Q: The target is UPF0102 protein EHLA_0847 from Eubacteriales: MRRNYGMAAEEAAALFLEEKGIRILERNFRSYHGEIDIIALEKETILIVEVKMRRSKECGTPAEAVNLKKQKRICYTLNYYRMKKQLMDTTAVRFDVIEVDKDLQCHWIKNAFEFQE

The starting binder is this nanobody: EVQLVESGGGLVQPGGSLRLSCAASGFTKGFILMGWFRQAPGQEREFVALINNGRNFIDYEDSAKGRFTISRDNAKNTVYLQMNSLKPEDTGVYFCAALQNIPGGNRAYSYWGQGTQVTVSS

Structure prediction before any mutation:
């Protein structure tokens, strides 16, 4: 049941980004130590997007929505992606969150957290 | 200037073993990942193994898992690749690579060694 919810939310987030002209590069990109839900390209910036189901109107800050352990695993997986794809040194990266409610409406939180080593 | 120098390549029979070393010198502060890539003739350079500074995050490409072991000596700024049970398809030039974060973490520099040849043939 939770898997079907997450799949619908992730699909909604991908469509939301595409409707805004943002190109999806990867979905569910994995390393041994983490996963990135969506990797997308907005102009020359790589977006690292975490998709979360929004169940309550009471939300913390974007950093509190993705705990530090998860942030570190995302960042490791990003650096794995960087090396695997041999990205140019000047390629900028940003960490975003898309919150998806029960009606599959998306709330895009840009710059939700900073790089964590 | 940052330099990565590989050693330990050579000719080996199938089933044999090699140990590659990569010594990093210069300004290595901020290195977050080091690892190994390989390139067969006419192919793109592909991932083999990565290890982070803390040595608690390690990744291998699927065919290397169980045969290769990456390790790191932070005091010597050196990364190693122990390659066991070598197969002809492991043949290629093996490159050491390092990823160094730019402050703020939204960009990084990559550094590459010159490569060391590994040939597995009977």
């Amino acid at each position: 049941m939770r898997r079907n919810y997450g799949m619908a939310a992730e699909e909604a987030a991908a469509l939301f980004l595409e409707e805004k002209g943002i190109r999806i590069l990867e979905r569910n990109f994995r390393s041994y130590h983490g996963e990135i839900d969506i990797i997308a390209l907005e102009k020359e910036t790589i977006l690292i997007v975490e998709v979360k189901m929004r169940r309550s109107k009471e939300c913390g800050t974007p950093a509190e929505a993705v705990n530090l352990k998860k942030q570190k695993r995302i960042c490791y997986t990003l650096n794995y992606y960087r090396m695997k794809k041999q990205l140019m040194d000047t390629t900028a990266v940003r960490f975003d969150v898309i919150e998806v409610d029960k009606d599959l409406q998306c709330h895009w939180i840009k710059n939700a957290f900073e790089f964590q080593e | 200037e940052v330099q990565l120098v590989e050693s330990g390549g050579g000719l080996v029979q199938p089933g044999g073993s090699l140990r590659l070393s990569c010594a990093a010198s210069g300004f290595t502060k901020g290195f977050i990942l080091m690892g190994w890539f390989r390139q067969a003739p006419g192919q793109e350079r592909e991932f083999v193994a990565l290890i982070n500074n803390g040595r608690n995050f390690i990744d291998y490409e699927d065919s290397a898992k169980g045969r290769f072991t990456i390790s790191r000596d932070n005091a010597k700024n050196t990364v190693y690749l122990q390659m066991n049970s070598l197969k002809p398809e492991d043949t290629g030039v093996y490159f050491c690579a390092a990823l160094q974060n730019i402050p703020g973490g939204n960009r990084a520099y990559s550094y590459w060694g010159q490569g060391t040849q590994v040939t597995v043939s009977s």

A: Every structure and every effect on binding described here is computed, not measured.

Q: With residues numbered sequentially along each chain, would F31K/D59W count as an affinity-maturing change?

A: No, it is predicted to erode affinity severely. The binder's Phe31, in CDR1, has no steady target contact, but Asp59 in CDR2 hydrogen-bonds to target Tyr76 and the Tyr32 backbone, and rests against both residues and Tyr80. The candidate has no reliable pose. Tryptophan may disrupt that arrangement, but neither mutation can be blamed alone. The starting design remains the reference.

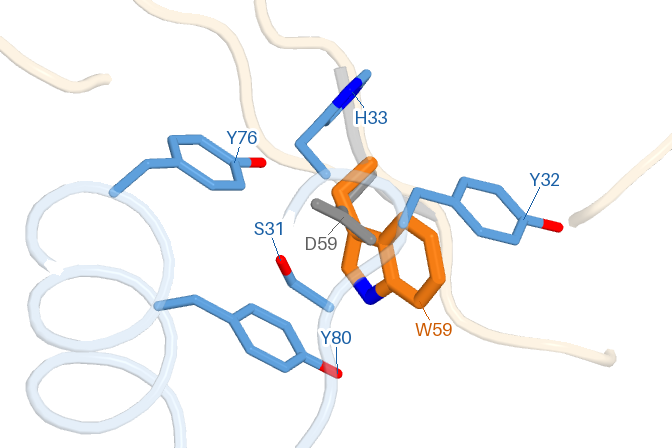
D59W overlaid on the earlier pose, with the old side chain gray, the new one orange, and target residues including Tyr32, Tyr76 and Tyr80 blue. Dashes in these pictures mark polar contacts in a single prediction; a bond that most other predictions lack is treated as absent in the text.

Q: Does the L50Y/D59W candidate bind more tightly than the reference?

A: No, predicted binding is far weaker. Leu50 in CDR2 originally lies against target Tyr80 and Met83, and again the candidate cannot be placed with confidence. Two larger rings near target Tyr80 may be more than this pose accommodates.

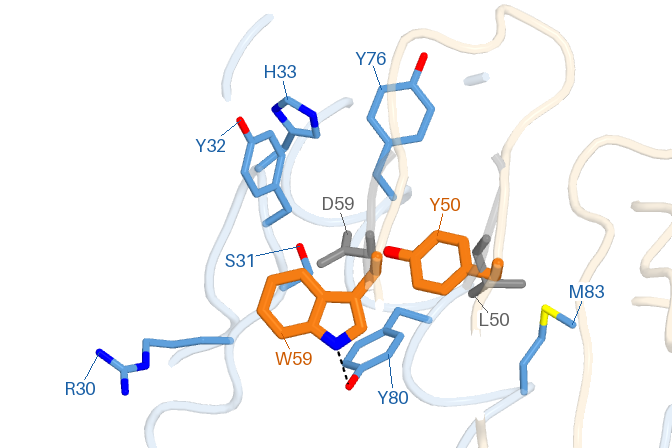
L50Y/D59W with target Tyr32, His33, Tyr76, Tyr80 and Met83.

Q: Tell me if F57Y compromises binding.

A: No, modelled binding is intact, though no better. This CDR2 ring moves from target His33 and Tyr76 to Tyr32. The binder's Ile58 loses its backbone hydrogen bond to target His33, while binder Asp59 gains a salt bridge to target Lys84. Gains and losses seem to cancel, and the reference stays.

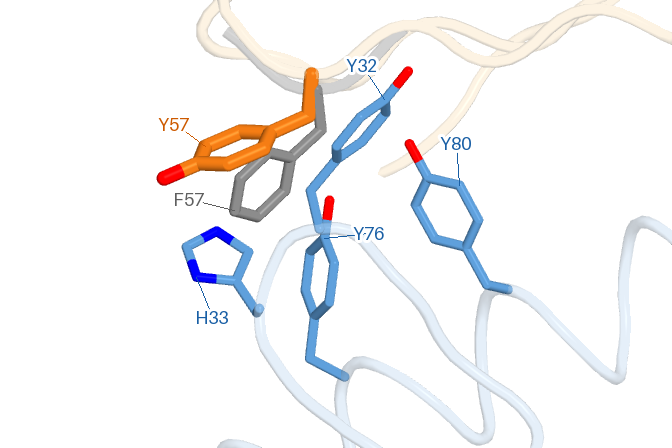
F57Y with target Tyr32, His33, Tyr76 and Tyr80, the old binder overlaid on the new pose.

Q: In the model, does N101Y tighten or loosen the complex?

A: It loosens the modelled complex. Asn101 in CDR3 sits against target Phe115. A tyrosine could in principle stack there, but no trustworthy pose emerges, so contacts cannot explain the loss.

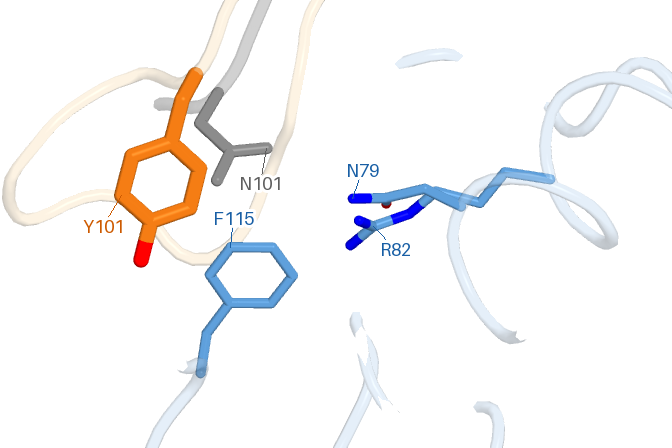
N101Y overlaid on the earlier pose, with target Asn79, Arg82 and Phe115.

Q: Would F57S mature affinity?

A: Yes, predicted affinity improves, and this becomes the reference. Where phenylalanine leans on target His33 and Tyr76, serine touches Tyr32 and hydrogen-bonds to Tyr80 through both backbone and side chain. The binder's Asn52 also gains a hydrogen bond to target Tyr76. A small polar residue probably lets CDR2 settle better among these rings.

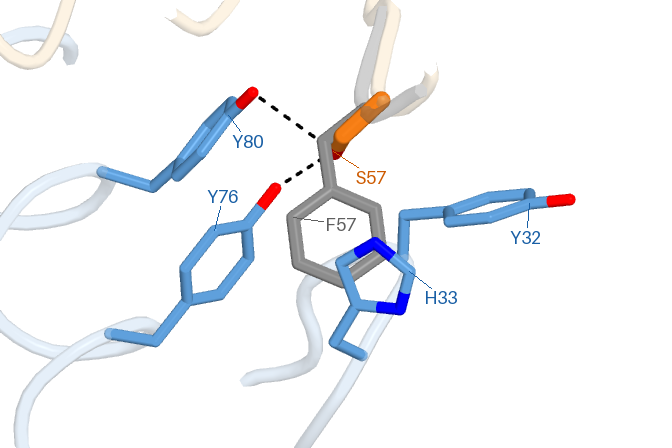
F57S with target Tyr32, His33, Tyr76 and Tyr80, the old binder overlaid on the new pose.

Q: Does adding Y109R give tighter binding than the reference?

A: Yes, it is predicted to bind more tightly and is carried forward. Tyr109 in CDR3 rests on target Asp89, whereas arginine only grazes it. The contacts alone do not explain the gain, though attraction between opposite charges is plausible.

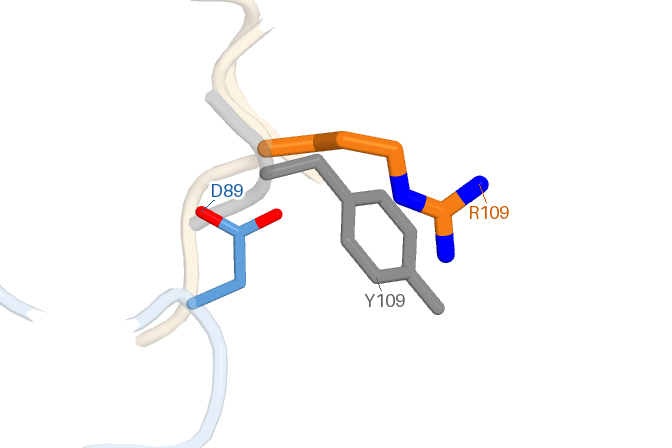
Y109R with target Asp89.

Q: Tell me whether S57T/S110T compromises binding.

A: No, computed binding holds level, and the reference stays. Binder Ser57, which now hydrogen-bonds to target Tyr76 and Tyr80, gives way to a threonine that bonds to His33 instead. In CDR3, Thr110 keeps serine's backbone hydrogen bond to target Asp89 but loses the side-chain one. Small size at binder position 57 may matter more than the exact partner.

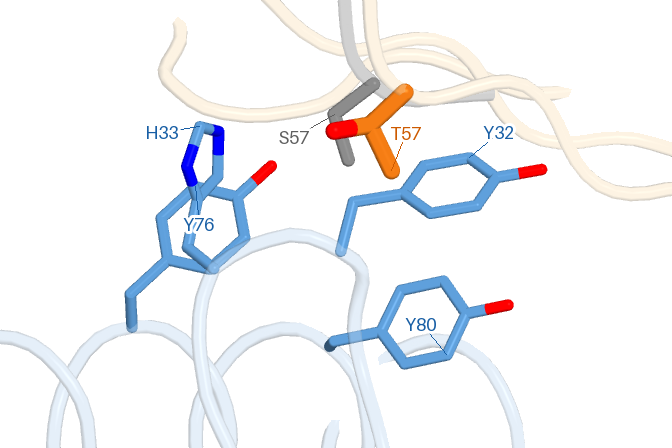
S57T with target Tyr32, His33, Tyr76 and Tyr80.

Q: On this reference, does N101Y tighten or loosen the complex?

A: It again loosens the predicted complex. Asparagine and tyrosine both lie against target Phe115 and Glu117, so the ring finds no new partner. The contacts show no clear cause for the penalty.

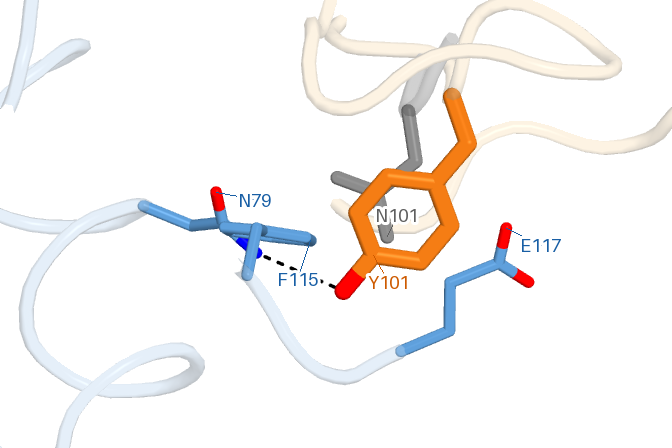
N101Y with target Asn79, Phe115 and Glu117.

Q: Would S57F/I58T be affinity-maturing?

A: No, it erodes predicted affinity. The restored phenylalanine touches target Tyr32 and Tyr80 but gives up serine's hydrogen bonds to Tyr76 and Tyr80, and binder Asn52 loses its bond to target Tyr76. Binder position 58 has no steady contact either way. This fits a preference for a small residue at 57, although I58T may contribute.

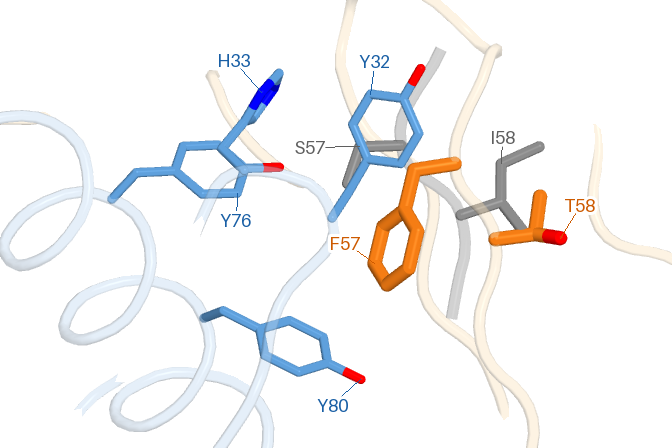
S57F/I58T with target Tyr32, His33, Tyr76 and Tyr80.

Q: Does the R55D/G105T candidate hold the target more tightly than the reference?

A: Yes, modelled binding is tighter, and both mutations are kept. Arg55 in CDR2 has no stable partner, whereas aspartate hydrogen-bonds to target His33 and Tyr76, even as binder Asn52 and Ser57 each give up a hydrogen bond. Position 105 in CDR3 only brushes target Phe115 before and after. Aspartate makes the more visible change, but the gain belongs to the pair.

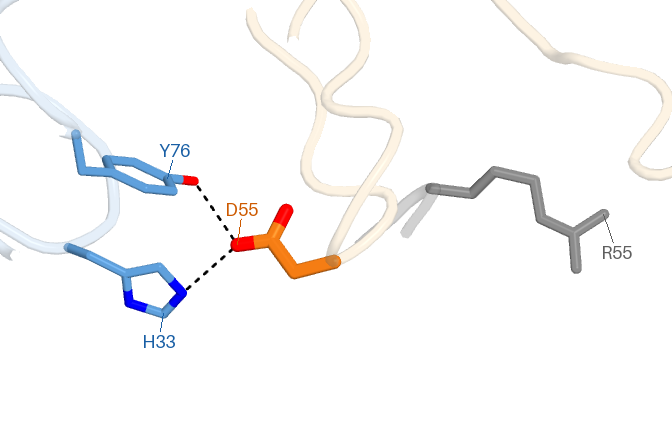
R55D with target His33 and Tyr76, the old binder overlaid on the new pose.

Q: Tell me if S110I compromises binding.

A: It doesn't; it strengthens predicted binding and joins the reference. Serine's hydrogen bonds to target Asp89 give way to isoleucine packing against Met83 and Gln86. Binder Arg109 now forms a salt bridge with target Asp89, and binder Asn106 gains packing against target Val93. The likely benefit is added nonpolar contact while the aspartate still has a partner.

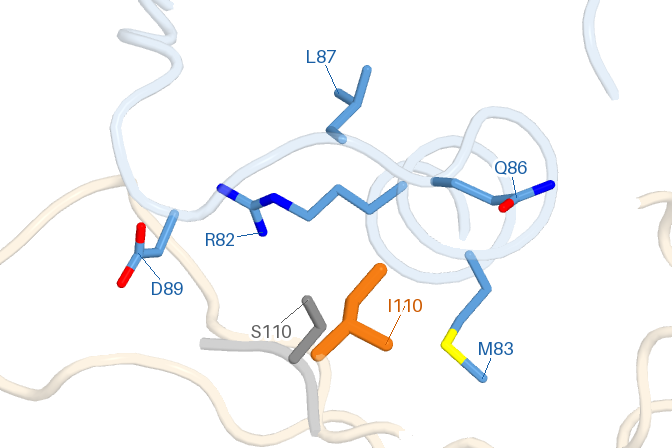
S110I with target Arg82, Met83, Gln86, Leu87 and Asp89.

Q: Does N52H tighten or loosen the modelled complex?

A: Neither; it is essentially unchanged, so the reference stays. Asn52 in CDR2 touches target Tyr76, and histidine reaches Tyr80 as well, without any evident benefit.

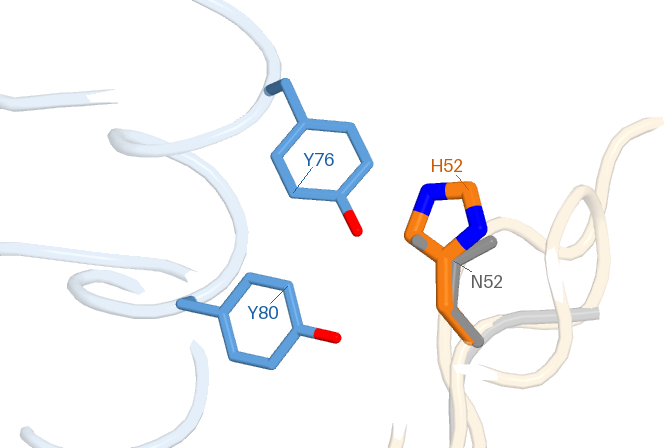
N52H with target Tyr76 and Tyr80.

Q: Would L50Y/D55G be considered affinity-maturing?

A: No, computed affinity falls. Tyrosine meets the same target residues as leucine, namely Tyr80, Met83 and Lys84. Glycine loses aspartate's hydrogen bonds to target His33 and Tyr76, although binder Asn52 regains one to that tyrosine. Lost contacts, a more flexible loop or the bulkier ring could each be responsible.

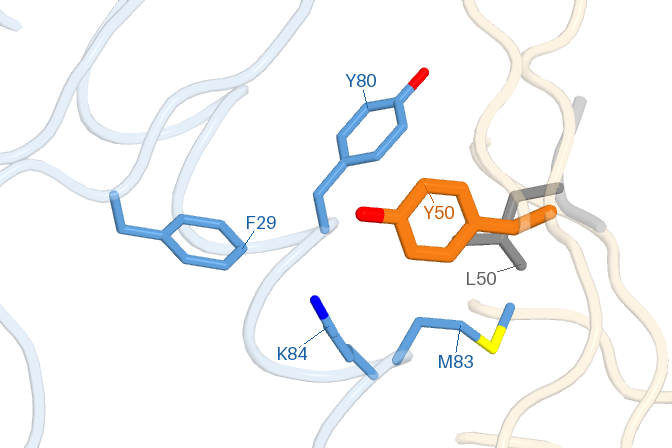
L50Y with target Phe29, Tyr80, Met83 and Lys84.

Q: Does the R107Y candidate bind more tightly than the reference?

A: No, predicted binding is about the same. Arg107 in CDR3 only skims target Arg82 and the loop from Asp89 to Ala92. Tyrosine settles against Thr90, Thr91 and Ala92 in that loop, but the closer fit earns nothing and is not kept.

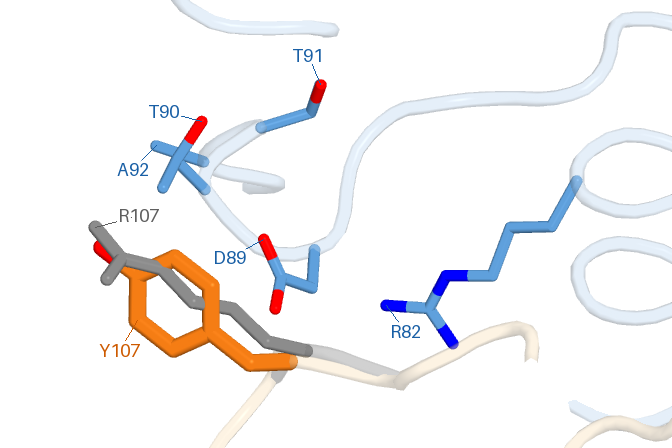
R107Y with target Arg82, Asp89, Thr90, Thr91 and Ala92.

Q: Tell me whether R107Q compromises binding.

A: No, binding is expected to stay level. Glutamine replaces arginine's glancing contacts with hydrogen bonds to the target backbone at Asp89, Thr91 and Val93. These may merely repay the cost of displacing water, and arginine stays.

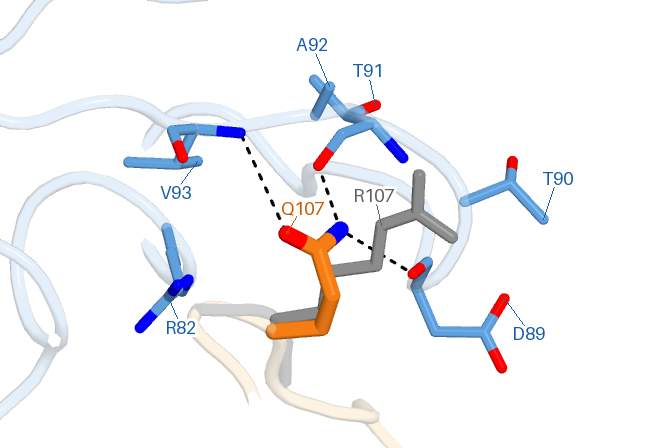
R107Q with target Arg82 and Asp89 through Val93.

Q: In the model, does D59W alone tighten or loosen the complex?

A: Neither; the modelled complex is about as tight, and aspartate stays. Binder Asp59 now forms a salt bridge with target Lys84. Tryptophan trades that for packing against target Phe29, Tyr80 and Lys84, while binder Phe47 and Leu50 lose touch with the lysine. The severe early losses may therefore reflect the accompanying mutations or the earlier seating of CDR2.

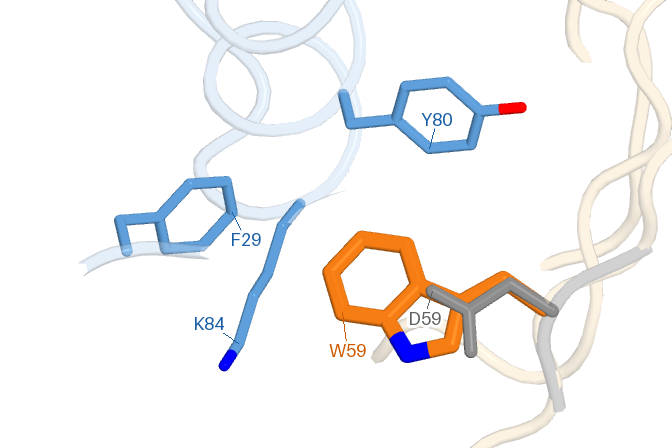
D59W with target Phe29, Tyr80 and Lys84.

Q: Would D55Y mature affinity?

A: No, predicted affinity stays flat, and the reference stands. Tyrosine loses aspartate's bonds to target His33 and Tyr76 and finds no steady partner. Binder Asn52 and the Ser57 backbone regain bonds to target Tyr76 and Tyr80 respectively, perhaps compensating. The binder's Asp55 contacts thus look dispensable, and their loss alone is unlikely to explain L50Y/D55G.

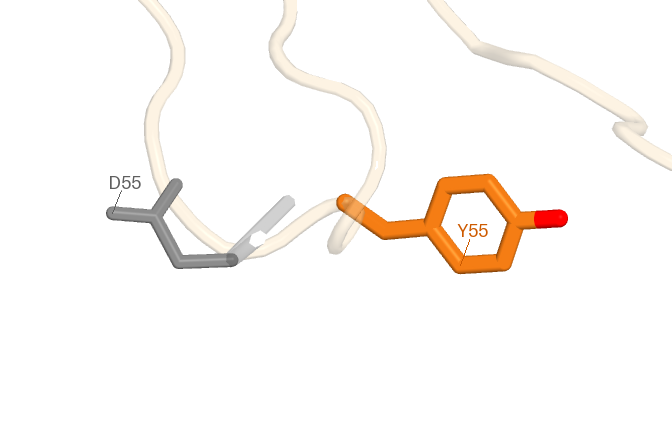
D55Y, with the old binder overlaid on the new pose and no target residue near enough to draw.

Q: Does the L99K candidate bind more tightly than the reference?

A: No, modelled binding is weaker. Leu99 in CDR3 lies against target Asn79, Arg82 and Met83. Lysine keeps those contacts and hydrogen-bonds to Asn79, but binder Asn101 loses its own bond to that residue, and binder Asn52 loses its packing against target Tyr76. A positive charge beside target Arg82 and the nonpolar Met83 is probably unfavorable.

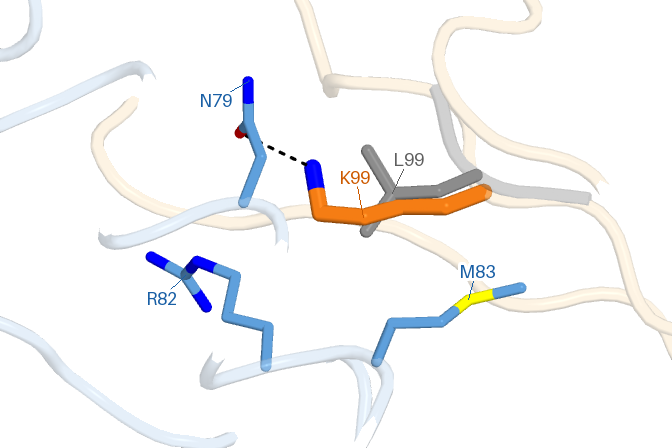
L99K with target Asn79, Arg82 and Met83.

Q: Which design comes out best overall?

A: The one carrying R55D/F57S/G105T/Y109R/S110I, which has a confidently modelled interface and is predicted to bind far better than the start: EVQLVESGGGLVQPGGSLRLSCAASGFTKGFILMGWFRQAPGQEREFVALINNGDNSIDYEDSAKGRFTISRDNAKNTVYLQMNSLKPEDTGVYFCAALQNIPGTNRARIYWGQGTQVTVSS

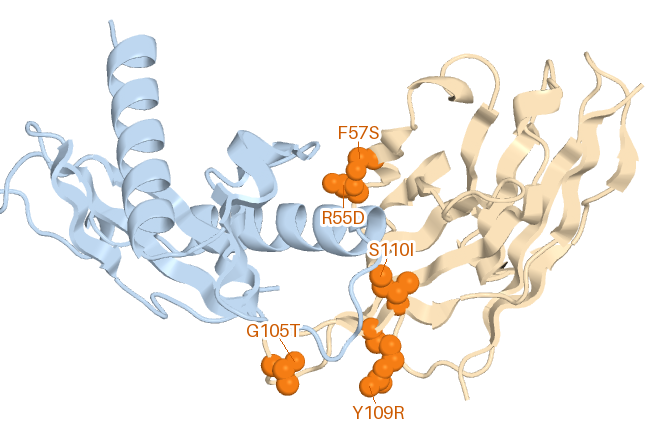
The whole final complex, with the target pale blue, the binder pale orange and the mutated side chains as orange spheres.

Q: What does this target want from a binder?

A: The predictions favor covering the target helix from Tyr76 to Lys84 with largely nonpolar side chains. Binder Leu33, Phe37, Leu50, Leu99 and Ile110 gather around target Met83, while framework Arg45 and Trp112 meet target Gln86. Polar contacts flank this core: binder Asp59 pairs with target Lys84, binder Arg109 pairs with target Asp89, and binder Asn106 hydrogen-bonds to target Arg82, Val93, Glu114 and Phe115.

Facing target Tyr32, Tyr76 and Tyr80, they favor a small hydroxyl-bearing residue at binder position 57. Binder Asp55 and Thr105 help as a pair, though tyrosine serves equally at 55, and extra contacts from positions 52 and 107 bring no predicted gain.

On the binder, the predictions argue against an aromatic ring at 57, tyrosine at 101 and lysine at 99. Tyrosine at 50 is suspect but never isolated, and tryptophan at 59 is tolerated alone in the improved design without adding anything.